# Reading a nanobody's interface with a Meiothermus MerR-type protein, swap by swap

The target was an HTH merR-type domain-containing protein from Meiothermus, possibly just one domain of it. The binder was a 118-residue nanobody, numbered here sequentially and not by an antibody scheme.

Target sequence: MPARTIAEERRRLLDYGMTPEEVEIWLALGKVAGTLLKLPTLHPNEQEETVRDIHNLQNRLLARVGLRALGWGQ

Starting nanobody: QVQLVESGGGLVQAGGSLRLSCVVSGSISSDYAAGWYRQAPGKQRELVAAIAGGNITKYVDSVKGRFTISKDNAKKTVYLQMNSLKPEDTADYFCNLVVLGKRGENVWGQGTQVTVSS

Backbone model:
Amino acid sequence: MPARTIAEERRRLLDYGMTPEEVEIWLALGKVAGTLLKLPTLHPNEQEETVRDIHNLQNRLLARVGLRALGWGQ
Amino acid sequence: QVQLVESGGGLVQAGGSLRLSCVVSGSISSDYAAGWYRQAPGKQRELVAAIAGGNITKYVDSVKGRFTISKDNAKKTVYLQMNSLKPEDTADYFCNLVVLGKRGENVWGQGTQVTVSS
């Protein structure tokens, strides 16, 4: 399947249980990571580490949403 | 549509170990969170371990360091490894899966009893 459009990705995230504000945070992090991947660099492992950190933040957001749905913390 | 079957419960002496399994069947989405809950007689059901986005895990303080939640996507199974068991861990244990993230849309299994004797 080809890559999802922005509208399709937004719907998927909302169906997963994100609030609209959480969707915007997730998409913004994805845009930053994508922009960083286009930058030339003399140290490509530094670029990969930074993108990995952004994906870790996205994973924390997904975990927040999933833990909320399970009732973690009330 | 997802169905869950728990297994692995039983009677064990304090200090022992058990591994609970939660086999997931039916329609499957890769976007789910899973948790293990327990309910002792006369008590409210409590979430004791959870695994969610990026395989991030959470545990209540009473089981930290003793219980480990994990999943095996190839076997469509969620596990709870329970070590150093205490009589206070005695309860009916339930697996829960939240698919598609809708609030309150939970899939539950039938439960598996864990009894820890002193």
């Amino acid at each position: 399947m080809p890559a999802r459009t922005i509208a399709e990705e937004r719907r998927r995230l909302l169906d997963y249980g994100m609030t609209p504000e959480e969707v915007e945070i997730w998409l913004a992090l994805g845009k930053v990571a994508g922009t960083l991947l286009k930058l030339p660099t003399l140290h490509p492992n530094e670029q990969e580490e930074t993108v990995r950190d952004i994906h870790n933040l996205q994973n924390r957001l997904l975990a927040r949403v999933g833990l909320r749905a399970l009732g973690w913390g009330q | 549509q997802v169905q869950l079957v728990e297994s692995g419960g039983g009677l064990v002496q304090a200090g022992g170990s058990l591994r609970l399994s939660c086999v997931v069947s039916g329609s499957i989405s890769s976007d789910y969170a899973a948790g293990w809950y327990r309910q002792a007689p006369g008590k409210q059901r409590e979430l004791v371990a959870a695994i969610a986005g990026g395989n991030i895990t959470k545990y209540v303080d009473s089981v930290k360091g003793r219980f480990t939640i994990s999943k095996d996507n190839a076997k469509k199974t969620v596990y709870l490894q329970m070590n150093s068991l205490k009589p206070e861990d005695t309860a009916d244990y339930f697996c829960n899966l939240v698919v598609l993230g809708k609030r309150g849309e939970n899939v539950w299994g039938q439960g598996t009893q864990v009894t820890v004797s002193s």

The site was mostly helical, taking in the target's Tyr16, a stretch from Asn59 to Leo70 and the loop residue Trp72. Nothing was tested in an assay, so every structure and binding effect below is a model's prediction. Each variant was built on the best design so far and compared with it.

## D31W

The nanobody's Asp31, in CDR1, lay against the target's Tyr16. With D31W, predicted binding came out about equal to the starting design's. Trp31 found no steady partner, although the binder's Tyr32 reached target Leu62 and its Arg103 formed a salt bridge with target Asp15. These changes may have offset one another, and the swap was dropped.

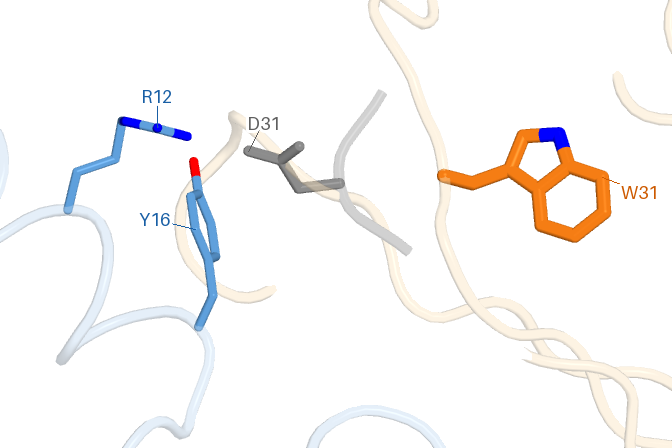
D31W near the target's Arg12 and Tyr16, with the old side chain gray, the new one orange and target residues blue. These views use one predicted model apiece and draw its polar contacts as dashes; the description keeps to bonds found in a majority of the models.

## A33V, G54P and I56S

Ala33 in CDR1 sat on the target's Gly66 and Leu70. In CDR2, Gly54 grazed target Asn59, and Ile56 covered target Arg60 and Ala63. The triple variant was predicted to be a far looser binder, and the model could not place it reliably. Crowding at 33, a constrained backbone at 54 or lost nonpolar surface at 56 could each have contributed.

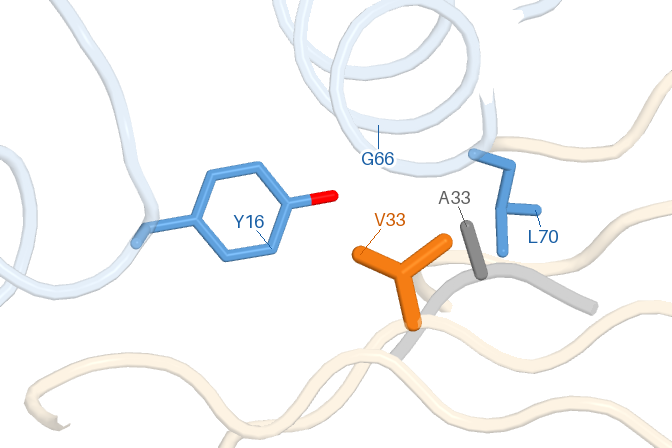
A33V beside the target's Tyr16, Gly66 and Leu70.

## A33I, A52Y and G101V

Besides Ala33, this variant changed CDR2's Ala52, which touched the target's Ala63, Gly66 and Leu67, and CDR3's Gly101, which brushed target Asp15 and Tyr16. The swaps produced a large loss in computed binding, again without a trustworthy pose. All three added bulk, perhaps too much where small residues let the helix come close.

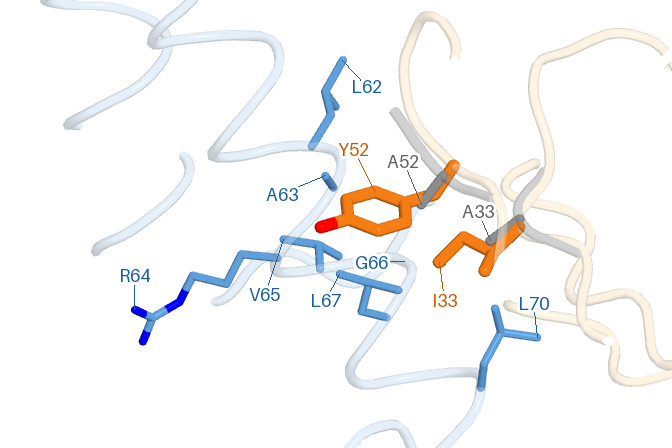
A33I and A52Y, laid onto the earlier design's pose, along the target's Leu62 to Leu67 and Leu70.

## L100I and N106R

In CDR3, Leu100 only skimmed the target's Tyr16, and Asn106 had no consistent contact. The modelled interaction gained strength, and both swaps were carried forward.

Ile100 settled against target Arg12 and Tyr16, and the binder's Val98 also reached Tyr16. Arg106 hydrogen-bonded to the backbone of target Ala69 and leaned on Leu70. Earlier branching at 100 and longer reach at 106 were both plausible benefits, but the pair could not be separated.

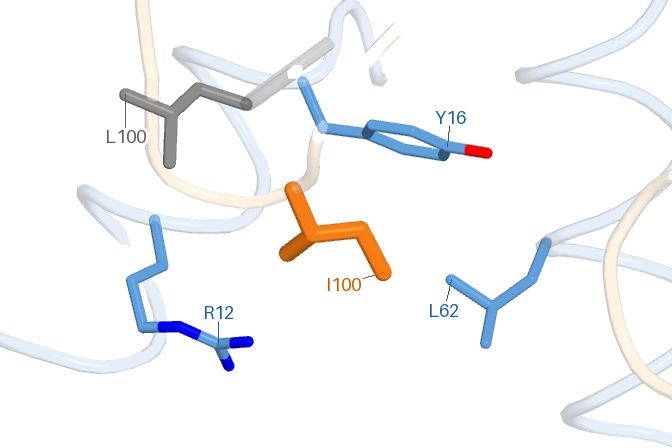
L100I near the target's Arg12, Tyr16 and Leu62, with the old binder laid onto the new pose.

## G53V

Gly53 in CDR2 made only glancing contact with the target's Asn59, Leu62 and Ala63. With G53V, predicted binding came out stronger, and this became the best design so far.

Val53 packed against target Asn59 and Leu62, while the binder's Ile56 lost its packing on target Arg60 and Ala63. Valine probably filled space that glycine had left empty, giving Leu62 a nonpolar partner worth more than the contacts surrendered.

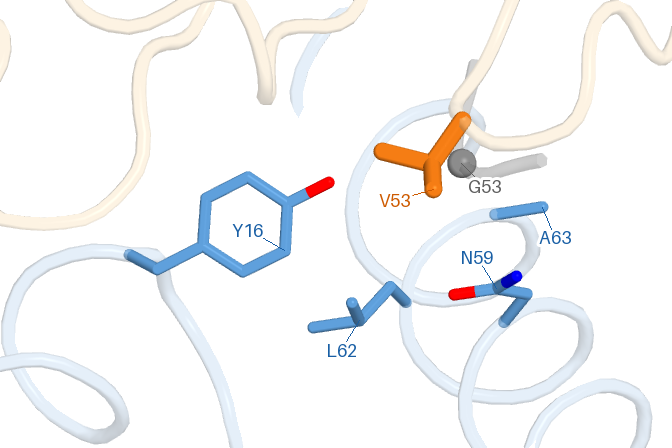
G53V among the target's Tyr16, Asn59, Leu62 and Ala63.

## A34V and R103K

Ala34 in CDR1 was marginally in touch with the target's Leu70, and Arg103 in CDR3 rested on target Asp15. The variant was predicted to bind as tightly as the best design so far and was not kept.

Val34 stayed peripheral, and Lys103 had no stable contact. The binder's Ile56 regained target Arg60 and Ala63, its Ile100 reached Val65, and its Val98 left Tyr16. The gains and losses apparently balanced.

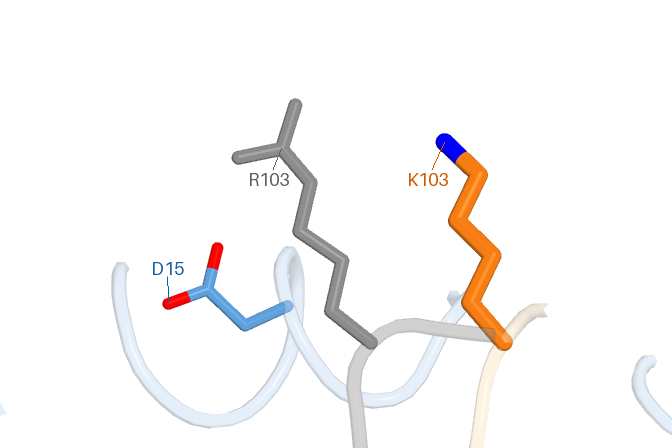
R103K beside the target's Asp15.

## Y59S

Tyr59 in CDR2 just reached the target's Trp72. Shrinking it to serine produced no net change in computed binding, so tyrosine stayed. Ser59 was equally marginal, suggesting that the aromatic ring had contributed little to the interface.

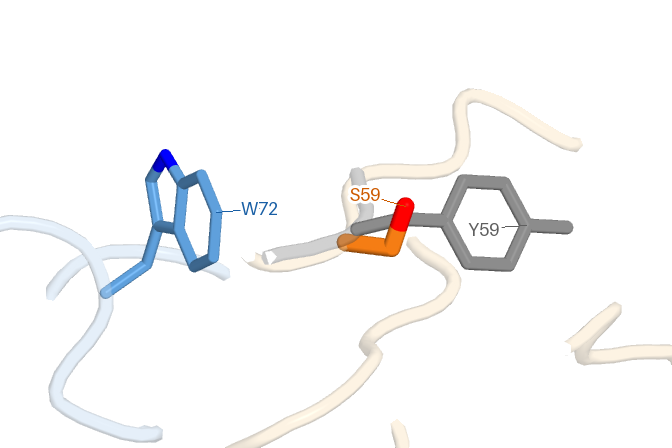
Y59S near the target's Trp72.

## A52L, I100V and R103L

The binder's Ala52 now touched target Ala63 and Leu67, its Ile100 touched Tyr16 and Leu62, and its Arg103 touched Asp15. The modelled interaction kept its strength, and the variant was set aside.

Leu52 kept the same partners, Val100 held only target Tyr16, and Leu103 lay against target Asp15 with no charge to offer it. The swaps may each have been neutral, or may have cancelled out.

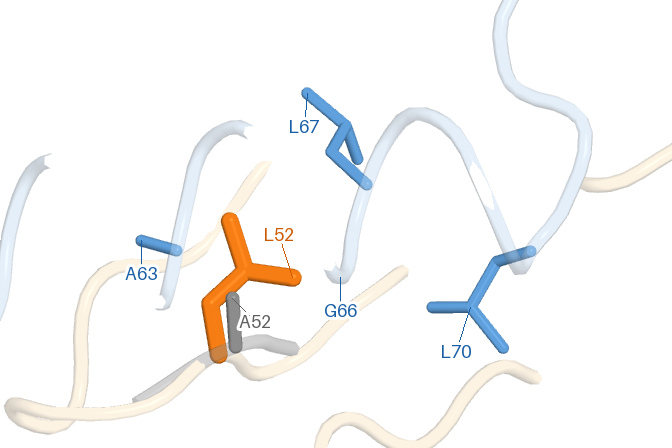
A52L facing the target's Ala63, Gly66, Leu67 and Leu70.

## R106T

The binder's Arg106 donated a hydrogen bond to the backbone of target Ala69. With R106T, predicted binding came out about the same, and arginine stayed.

Thr106 made no lasting contact, while the binder's Ile56 picked up target Ala63. The hydrogen bond thus looked dispensable, perhaps because water can satisfy an exposed carbonyl about as well.

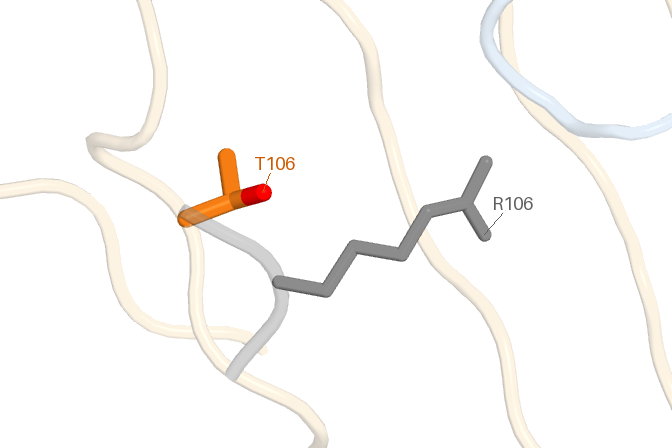
R106T, with the old binder laid onto the new pose and no target residue close enough to draw.

## G101A

Gly101 in CDR3 lightly touched the target's Arg12. The alanine variant was predicted to be a looser binder and was dropped.

Yet Ala101 packed on target Arg12, and the binder's Ile56 gained target Ala63, so the contacts did not explain the loss. The loop may need a backbone shape that glycine adopts more easily.

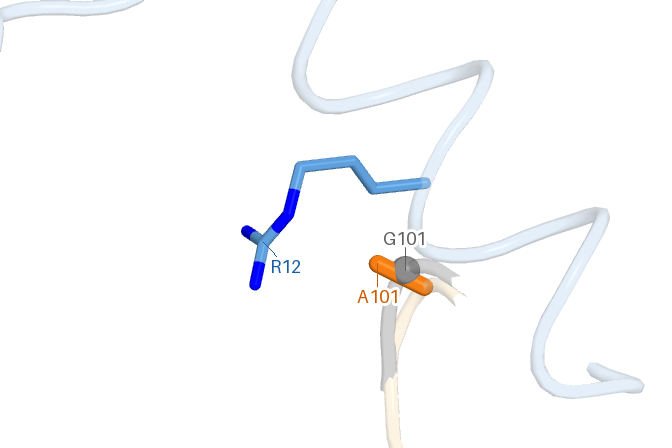
G101A next to the target's Arg12.

## K102G

Lys102 in CDR3 was at the fringe of the target's Asp15. Removing its side chain produced no net change in computed binding, and the swap was not adopted. Gly102 had no regular partner. Despite their opposite charges, the lysine and aspartate had probably been too loosely paired to matter.

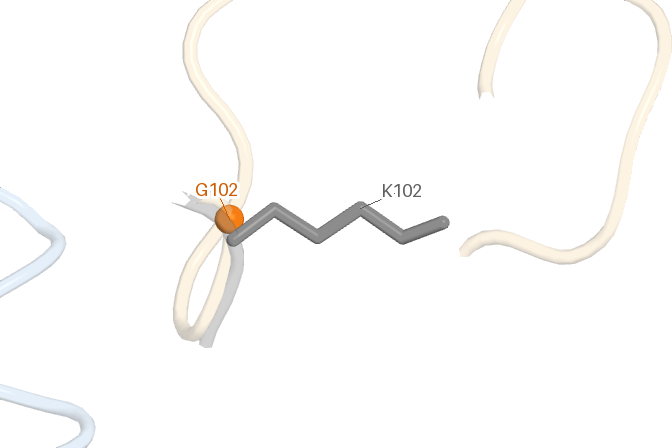
K102G, with no target residue near enough to draw.

## A52L, Y59K and I100V

The binder's Ala52 met target Ala63 and Leu67, its Tyr59 grazed Trp72, and its Ile100 met Tyr16 and Leu62. The modelled interaction gained strength, and all three swaps were carried forward.

Leu52 retained both partners, Lys59 remained peripheral, and Val100 kept target Tyr16. A new backbone-to-backbone hydrogen bond joined the binder's Gly101 to target Arg12, so CDR3 may have seated better. A52L and I100V had earlier made no difference alongside R103L. Having Lys59, keeping Arg103 or both could account for the contrast, so no single swap earned the credit.

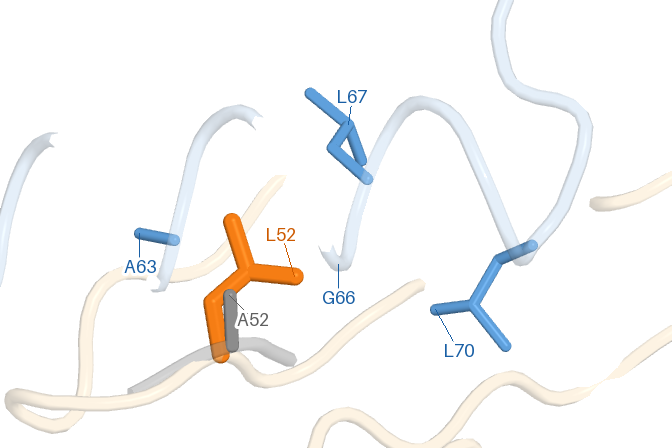
A52L beside the target's Ala63, Gly66, Leu67 and Leu70.

## D31P and V100I

The binder's Asp31 no longer had a steady contact, and its Val100 rested on target Tyr16. With these swaps, predicted binding came out far weaker.

Pro31 brushed target Tyr16, Ile100 touched Tyr16 and Val65, and the binder's Ile56 regained target Arg60. However, three CDR3 contacts disappeared: Val98 with target Tyr16, Gly101 with target Arg12, and the Arg103 salt bridge to target Asp15. Isoleucine had been accommodated at 100 before, which made proline the likelier suspect without proving it.

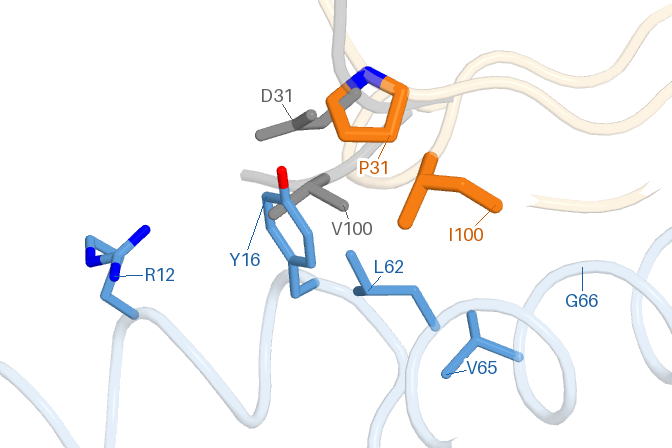
V100I and D31P around the target's Arg12, Tyr16, Leu62, Val65 and Gly66.

## A34V, L52V and V53W

The binder's Ala34 skimmed target Leu70, its Leu52 touched Ala63 and Leu67, and its Val53 touched Asn59 and Leu62. This variant was predicted to be a much looser binder.

Val34 stayed marginal, Val52 added target Gly66, and Trp53 traded target Asn59 for Gly66. The binder's Ile56 gained target Ala63, but its Gly101 lost the bond to target Arg12. The large indole may have shifted the nanobody on the helix, though it was never tried alone.

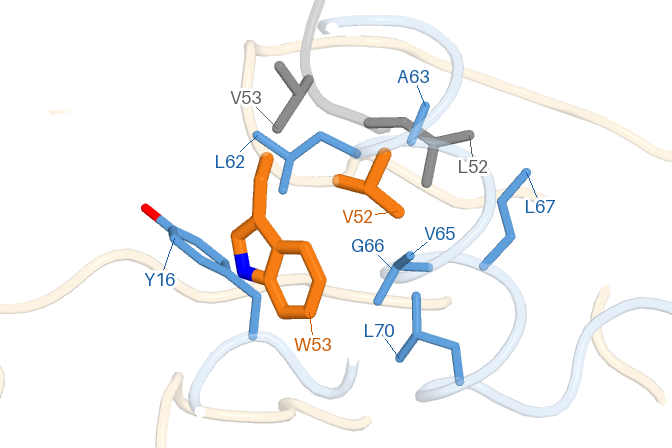
L52V and V53W along the target's Leu62, Ala63, Gly66 and Leu67.

## D31P and G101S

The binder's Asp31 had no fixed partner, while its Gly101 made the backbone bond to target Arg12. The pair produced a large loss in computed binding.

Neither new residue held a steady contact, and the binder's Val98 left target Tyr16. The binder's Tyr32 instead packed on target Tyr16 and Gly66 and hydrogen-bonded to the Tyr16 backbone. This evidently did not compensate for the CDR3 contacts lost, and either swap could have been responsible.

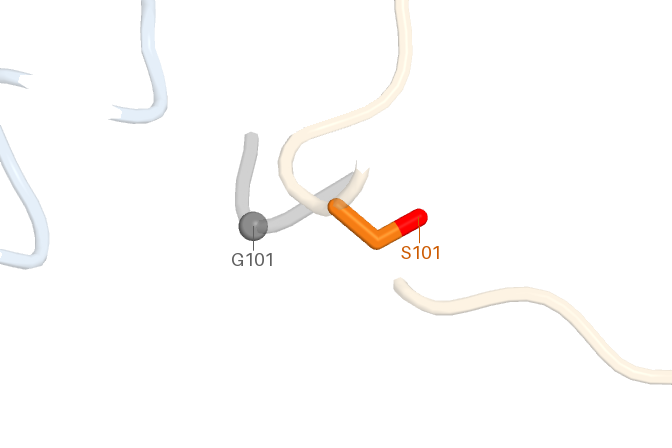
G101S, with the old binder laid onto the new pose and no target residue within drawing range.

## R103K

The binder's Arg103 both packed against target Asp15 and formed a salt bridge with it. With lysine, the modelled interaction kept its strength, and arginine was retained. Lys103 scarcely reached the aspartate, so the bridge seemed to add little, as is common for exposed charge pairs.

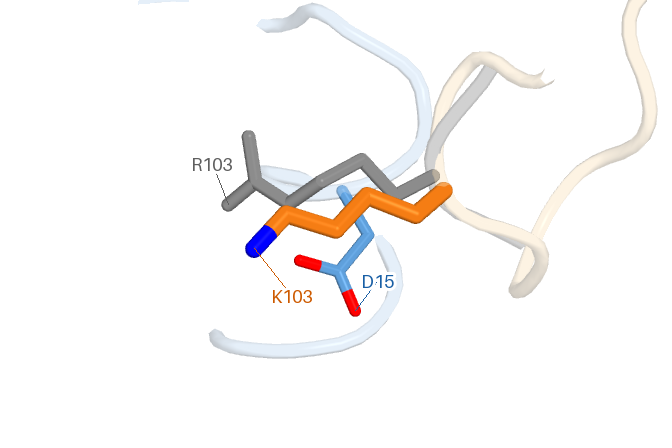
R103K near the target's Asp15.

## A50P, V98F and G101P

Ala50 in CDR2 grazed the target's Leu67 and Leu70. In CDR3, Val98 spanned target Tyr16, Ala69 and Leu70, and Gly101 bonded to target Arg12. With these swaps, predicted binding came out far weaker, and no reliable pose emerged. The prolines may have distorted the backbone, and phenylalanine may have overfilled valine's space.

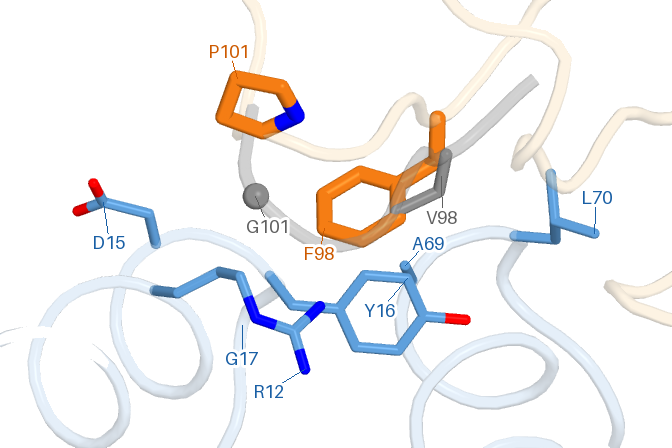
V98F and G101P near the target's Arg12, Asp15, Tyr16, Ala69 and Leu70.

## I56Q and V98E

The binder's Ile56 was by now only faintly touching target Arg60 and Ala63, while its Val98 sat among Tyr16, Ala69 and Leu70. The variant was predicted to be a looser binder.

Gln56 brushed target Ala63, and Glu98 kept Ala69 and Leu70 but lost Tyr16. Placing a carboxylate against nonpolar side chains was the likelier cost, although the two swaps were not separated.

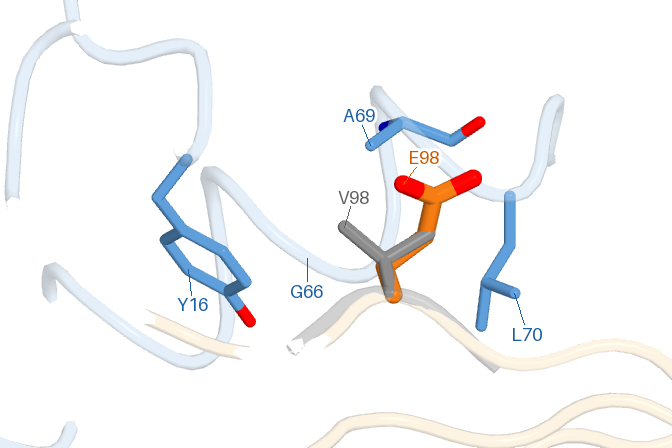
V98E among the target's Tyr16, Gly66, Ala69 and Leu70.

## What this target wants from a binder

The best design overall came from the A52L, Y59K and I100V variant. Relative to the start it carried A52L, G53V, Y59K, L100V and N106R. It was predicted to bind far better, with moderate confidence in the modelled interface.

Final nanobody: QVQLVESGGGLVQAGGSLRLSCVVSGSISSDYAAGWYRQAPGKQRELVAAILVGNITKKVDSVKGRFTISKDNAKKTVYLQMNSLKPEDTADYFCNLVVVGKRGERVWGQGTQVTVSS

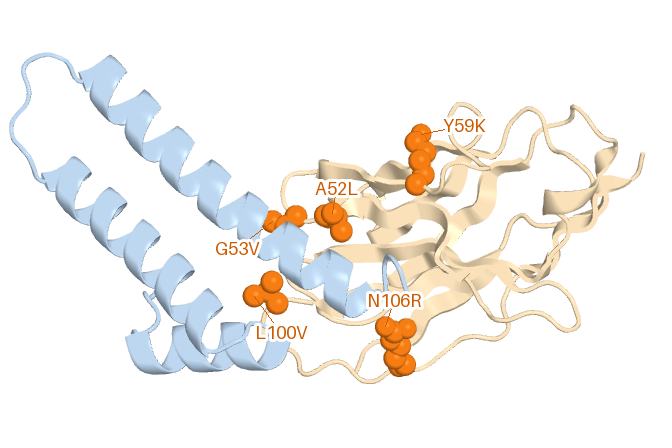
The final complex, with the target pale blue, the binder pale orange and side chains that differ from the start as orange spheres.

The predictions favored compact nonpolar side chains along the target's helix. The binder's Ala33 faced target Gly66 and Leu70, its Leu52 covered Ala63 and Leu67, and its Val53 met Asn59 and Leu62. G53V was the only gain traced to one swap. The binder's Tyr37, Leu47, Lys58 and Val60 held the target's Leu67, Leu70 and Trp72, but were never varied.

In CDR3, the predictions favored small branched residues at 98 and 100 against target Tyr16, and glycine at 101 beside target Arg12. Positions 59, 102, 103 and 106 each tolerated a swap on its own, so their ring or charge contacts appeared optional.

The clearest thing to avoid was replacing Gly101, since every variant that did so lost predicted binding. The predictions also disfavored prolines, extra bulk at 33, aromatics at 52, 53 or 98, and a charge at 98, although those warnings all came from combined swaps.